# Recognition of a Solanaceae glutathione S-transferase by a minibinder

The surface that the binder covers on this Solanaceae glutathione S-transferase is built from loops in the first part of the chain and several helices, including one near the C-terminus. It mixes aromatic and small aliphatic side chains with polar and charged groups.

Target sequence: MEDVKLLGTKESIFTQRIIWALKLKGICYEFIEQDFSSRSSPLLVKLNPVYNKVPVIVHDGKSLAESLVILEYIEETWPLINPLFPLDPFQRASTRFWARFVDGKFYEAAKKAFFSSGETKAEGVESVVEGLHLLEGQIIGKKFFGGEKIGYLDIITGWIAYWFQYIEEIGEFKAMDSTKYPCLHAWINNFIQLPIIKQSLPTPDVVKSVFRGFKDAAALADAN

Starting binder, 85 residues: SPKTLAQRIRDAVEKFLDKFENSDDKDDLEELENFSPLLYVIRFYLYDDGDSDDDDDDDDEKEIRKELFELRERLERIIERIRSS

All structures here are modeled, so every effect on binding is a prediction, not a measurement. Each variant is compared with the working design, the best one so far.

## V41F + D49E

Binder Val41 sits in helix 2 and Asp49 in the loop that follows. The starting design has no reliable placement on the target, so neither has contacts to describe.

The pair brings a predicted gain and becomes the working design. Phe41 rests against target Gly213, whose lack of a side chain leaves room for a ring. Glu49 lies against target Phe14, Pro55, Glu66 and Ser67, hydrogen-bonds to Ser67 and pairs backbones with Val54, despite nearby negative charges on Glu66 and Asp103. Either swap could be what settles the binder.

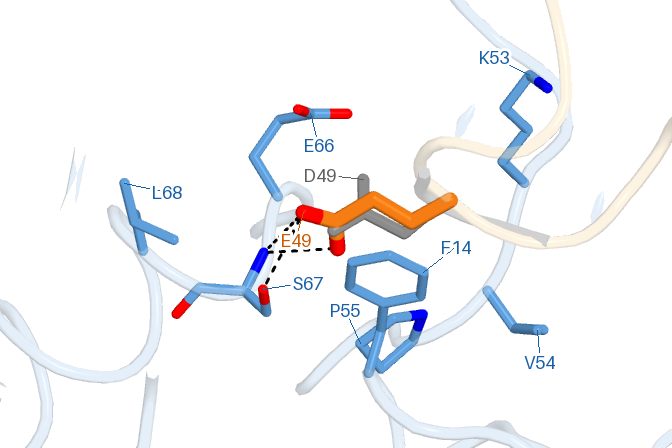
D49E near target Phe14, Val54, Glu66 and Ser67, with the old side chain gray, the new one orange and target residues blue. Here and below, any dashes link polar atoms that lie close in one sampled model; some don't hold up in repeat predictions, and the text doesn't count them.

## D51V + R72N

Binder Asp51, in the loop, only grazes target Lys111. Arg72, in helix 3, hydrogen-bonds to the backbone of target Ser37.

Predicted affinity is essentially unchanged, and the working design stays. Val51 also grazes Lys111, while Asn72 has no lasting contact, suggesting that the arginine's bond is dispensable.

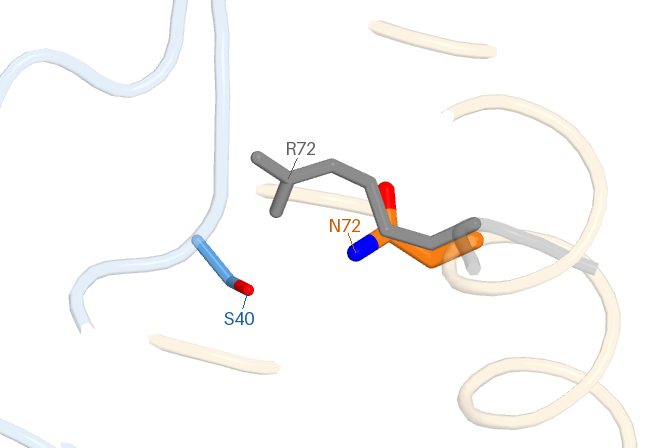
R72N near target Ser40, with the old binder laid onto the new pose.

## S52A + E61S

Binder Ser52 in the loop and Glu61 in helix 3 each brush target Lys53.

The calculation has no real preference, so neither swap is kept. Ala52 skims target Lys111 and Ser61 makes no persistent contact. Such marginal positions probably have little to lose from smaller side chains.

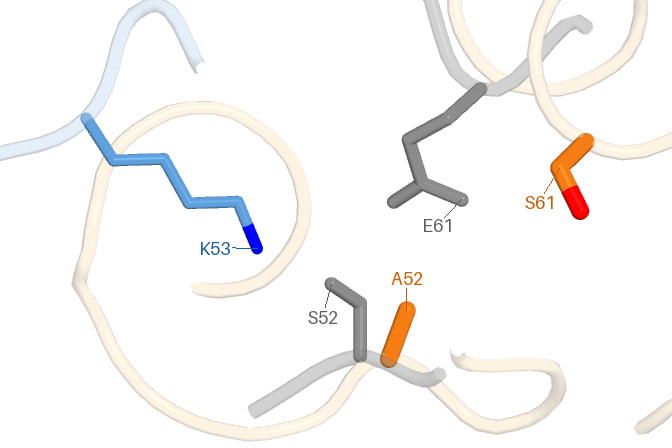
S52A and E61S beside target Lys53.

## Y47M + D58Q

At the end of helix 2, binder Tyr47 packs against target Phe36 and Asn52 and pairs backbones with Val54. Asp58, in helix 3, has no steady partner.

Affinity is expected to stay about level, and the variant is set aside. The binder shifts: Met47 meets target Glu11, Ser12, Phe36 and Phe214, and Gln58 grazes Tyr51. Binder Phe44 leaves target Phe36 and Val210, while binder Tyr40 reaches Gly213 and Phe214. The new packing seems to offset the old.

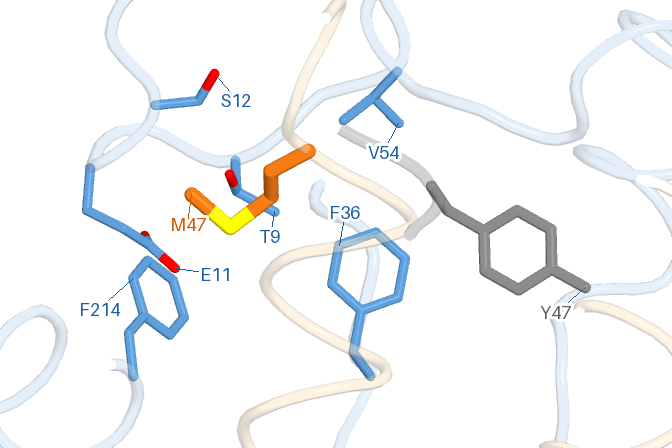
Y47M among target Glu11, Ser12, Phe36 and Phe214, with the old binder superposed on the new pose.

## E49K + E70P

Binder Glu49 holds the loop against target Val54 and Ser67, close to acidic Glu66 and Asp103. Glu70, in helix 3, makes no regular contact.

The result is a large predicted loss, with no dependable pose. Lysine might seem suited to those acidic neighbors, but it cannot accept hydrogen bonds as a carboxylate does. Proline may also disrupt helix 3, so the cause is unresolved.

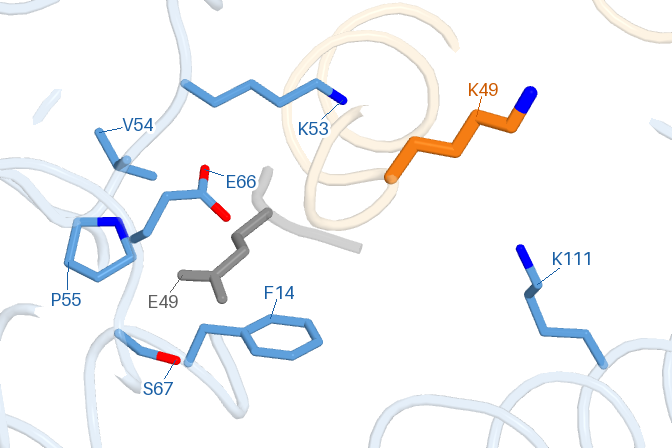
E49K near target Val54, Glu66 and Ser67, with the variant laid onto the earlier design's pose.

## A12Q + Y47W + D55K

Binder Ala12, in helix 1, nestles against target Leu220 and Asn224. Tyr47 contacts target Phe36, Asn52 and Val54, while Asp55 in the loop has no steady partner.

This variant is strongly disfavored by the calculation and cannot be placed reliably. Larger residues at 12 or 47 may crowd the interface, although the charge reversal at 55 could contribute.

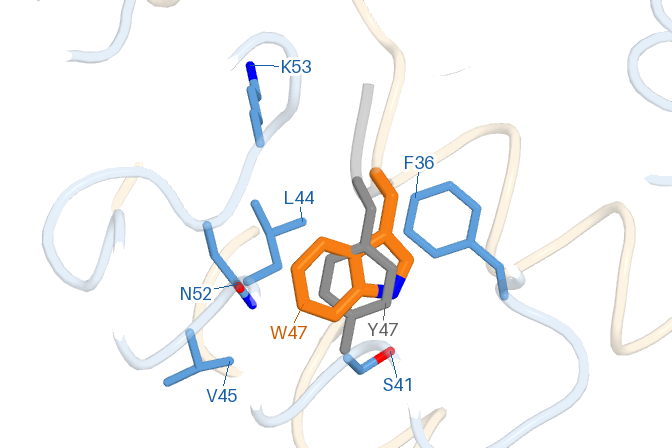
Y47W near target Phe36, Leu44 and Asn52.

## R65Q + R72S + E76N

All three positions lie in binder helix 3. Arg65 sits near the like charge of target Lys53, Arg72 bonds to the backbone of Ser37, and Glu76 has no stable contact.

Together the swaps are expected to enhance affinity, and all are carried forward. Gln65 hydrogen-bonds to the side chain and backbone of target Asn52, while Ser72 and Asn76 make no steady contact. Binder Glu61 gains a salt bridge to target Lys53, and binder Asp58 packs on Tyr51. Replacing a repelled charge with a hydrogen-bonding amide is a plausible explanation, though R65Q is not tested alone.

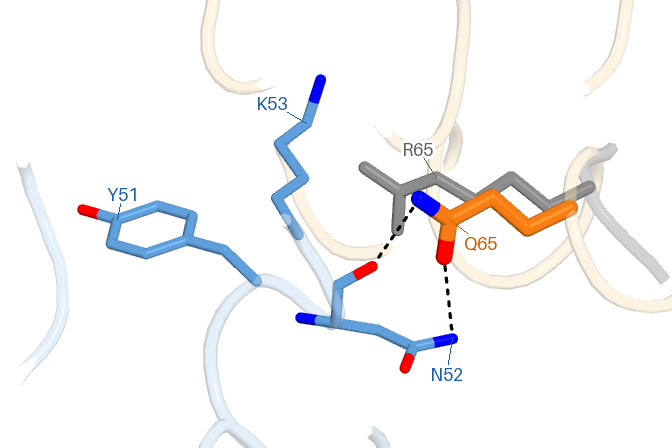
R65Q beside target Tyr51, Asn52 and Lys53.

## Y40E + F44V + E49D

In helix 2, binder Tyr40 covers target Phe36 and Ser37, and Phe44 sits among Thr9, Glu11, Ser12, Phe36, Val210 and Phe214. Loop residue Glu49 bonds to target Val54 and Ser67.

A large predicted loss follows. Glu40 retains only Ser37 and Val44 only Phe36, whereas Asp49 preserves the hydrogen bonds. Binder Tyr45 also loses target Phe115. Removing two aromatic rings probably matters more than shortening the acid, but the effects are not separated.

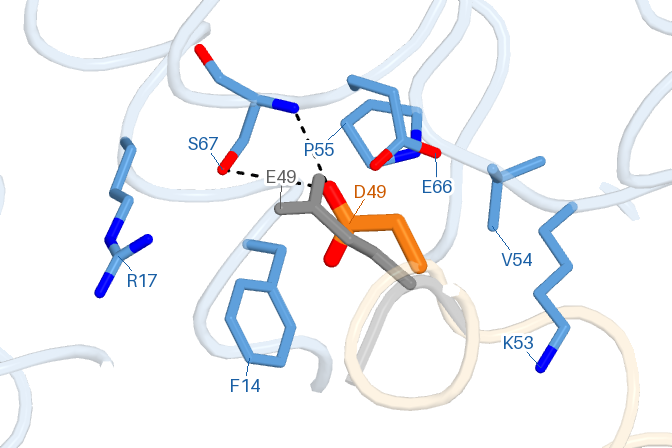
E49D near target Phe14, Pro55, Val54 and Ser67.

## L46I + F69D

Binder Leu46, in helix 2, makes a backbone hydrogen bond to target Lys53. Phe69, in helix 3, leans on target Arg39 and Ser40.

The calculation favors this pair, which joins the working design. Ile46 keeps the backbone bond, and Asp69 hydrogen-bonds to Ser40. A carboxylate likely suits this polar, positively charged patch better than a phenyl ring, though isoleucine may contribute too.

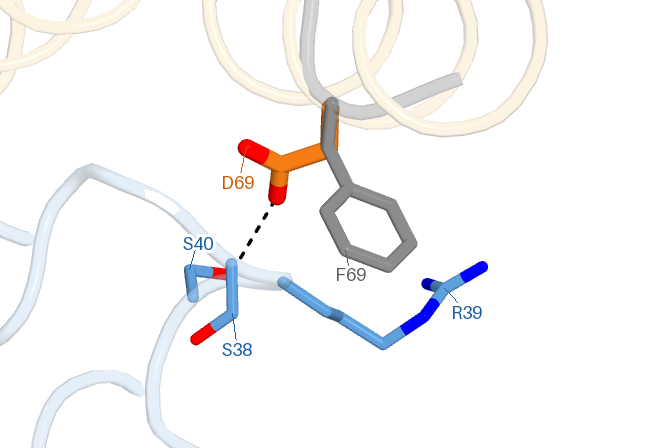
F69D beside target Ser38, Arg39 and Ser40.

## R43L + S52N

Binder Arg43, in helix 2, packs on target Phe36 and hydrogen-bonds to the backbones of Phe36 and Ser38. Ser52, in the loop, lightly touches target Glu108 and Lys111.

These swaps are expected to reduce affinity sharply. The pose moves, leaving Leu43 against target Arg39 and Asn52 of the binder against target Tyr51 and Glu66. Binder Ile9 and Leu38 both lose target Ala217. Leucine cannot replace arginine's hydrogen bonds, which may help fix the binder's orientation.

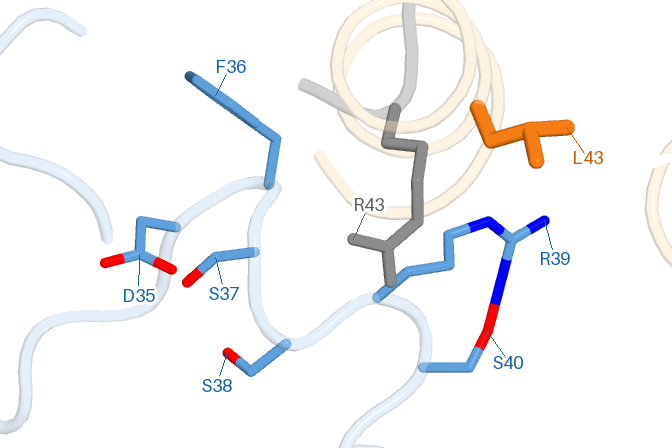
R43L beside target Phe36, Ser38 and Arg39.

## I9L + D48P

Binder Ile9, in helix 1, packs against target Ala217. Loop residue Asp48 hydrogen-bonds to target Ser12 and, through its backbone, to Lys53.

The predicted loss is large, and no reliable pose remains. Proline removes the carboxylate and the backbone NH and restricts the loop's shape, making it a likelier cause than the conservative swap at 9.

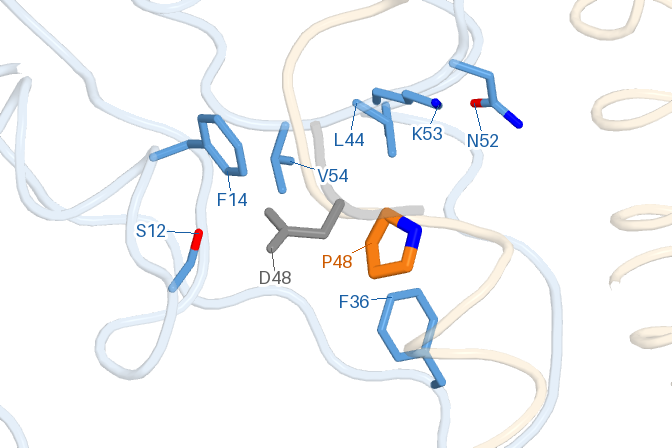
D48P near target Ser12, Phe14 and Lys53.

## D48V + S72D

Binder Asp48 links the loop to target Ser12 and Lys53, while Ser72 in helix 3 just reaches target Ser37.

The calculation heavily disfavors the variant. Val48 packs on target Phe36 and Val54 but makes neither hydrogen bond, and Asp72 rests on Ser38. Both replacements of Asp48 accompany large predicted losses, suggesting that its polar contacts matter, although neither is isolated.

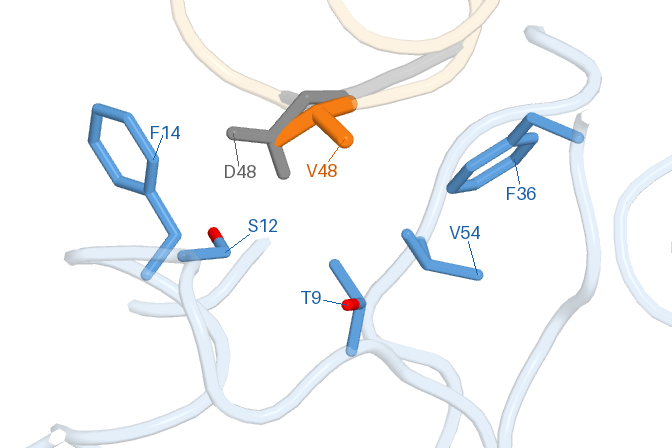
D48V among target Ser12, Phe36 and Val54.

## L5Y + S52N + E73D

Binder Leu5, in helix 1, packs on target Phe115 and Ala218. Ser52 in the loop skims target Glu108 and Lys111, and Glu73 in helix 3 forms a salt bridge with Arg39.

This combination gives a predicted loss. Tyr5 and Asp73 keep their predecessors' partners, and binder Asn52 packs on target Lys53. The contacts offer no clear explanation.

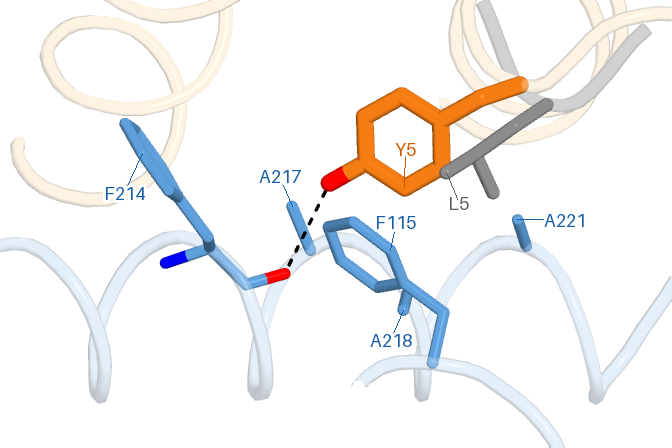
L5Y near target Phe115, Phe214 and Ala218.

## F44W + D54N

Binder Phe44, in helix 2, occupies the pocket lined by target Thr9, Glu11, Ser12, Phe36, Val210 and Phe214. Loop residue Asp54 has no consistent contact.

Affinity is expected to fall. Trp44 touches the same residues and Asn54 remains unengaged, but binder Lys62 and Gln65 lose contacts with target Asn52, and binder Lys15 loses Asn224. The larger ring may slightly displace the rest of the binder.

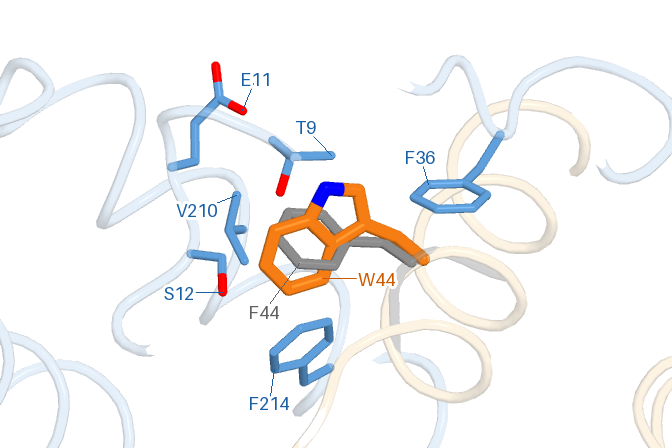
F44W among target Ser12, Phe36, Val210 and Phe214.

## L5Y + F44M + E73D

Binder Leu5 contacts target Phe115 and Ala218, Phe44 fills the pocket between Phe36 and Phe214, and Glu73 pairs with Arg39.

The variant is disfavored by the calculation. Tyr5 adds a hydrogen bond to the backbone of target Phe214 and Asp73 keeps the salt bridge, but Met44 reaches only Glu11 and Val210. Poorer pocket filling is a plausible cause. However, L5Y and E73D also appear in an earlier predicted loss, so methionine cannot be singled out.

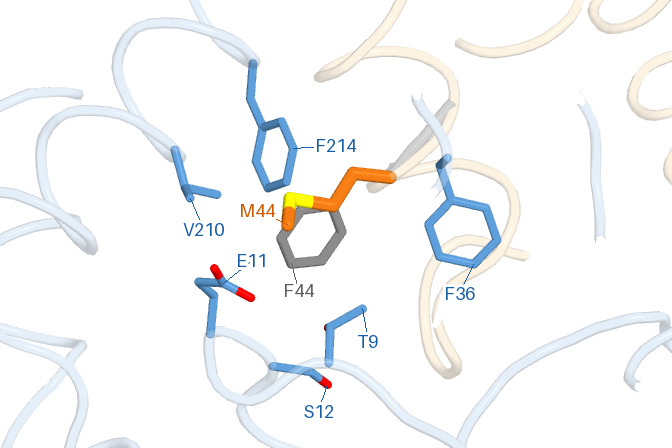
F44M among target Glu11, Phe36, Val210 and Phe214.

## What the target asks of a binder

The best design carries V41F, L46I, D49E, R65Q, F69D, R72S and E76N. It shows a large predicted gain over the start and has a confidently modeled interface.

Final sequence: SPKTLAQRIRDAVEKFLDKFENSDDKDDLEELENFSPLLYFIRFYIYDEGDSDDDDDDDDEKEIQKELDELSERLNRIIERIRSS

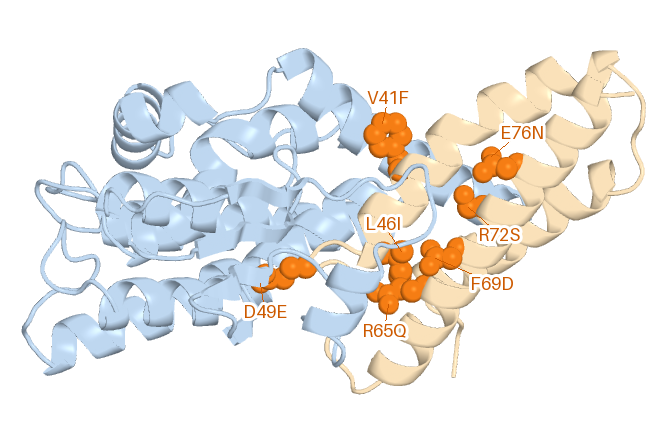
The final complex, with the target pale blue, the binder pale orange and side chains that differ from the start as orange spheres.

The predictions favor a hydrophobic face on helices 1 and 2. Binder Phe44 fits between target Phe36 and Phe214, and no variant with a smaller or larger residue there does as well. Binder Phe41 covers target Gly213, while Leu5, Ile9, Ala12 and Leu38 follow the target's C-terminal helix. Tyr40 and Tyr47 add aromatic packing on target Phe36, although methionine is tolerated at 47 in a shifted pose.

Around this face, they favor well-placed polar groups: binder Arg43 for the backbone of target Phe36 and Ser38, Asp48 for Ser12, and Glu49 for Val54 and Ser67. On helix 3, they favor a neutral amide at 65 facing target Asn52, and acids at 61, 69 and 73 facing Lys53, Ser40 and Arg39.

The calculations argue against nonpolar replacements at 43 or 48, proline in the binding loop or helix 3, and probably a positive charge at 49 or 65. Because every variant combines swaps, these preferences for individual positions remain inferences.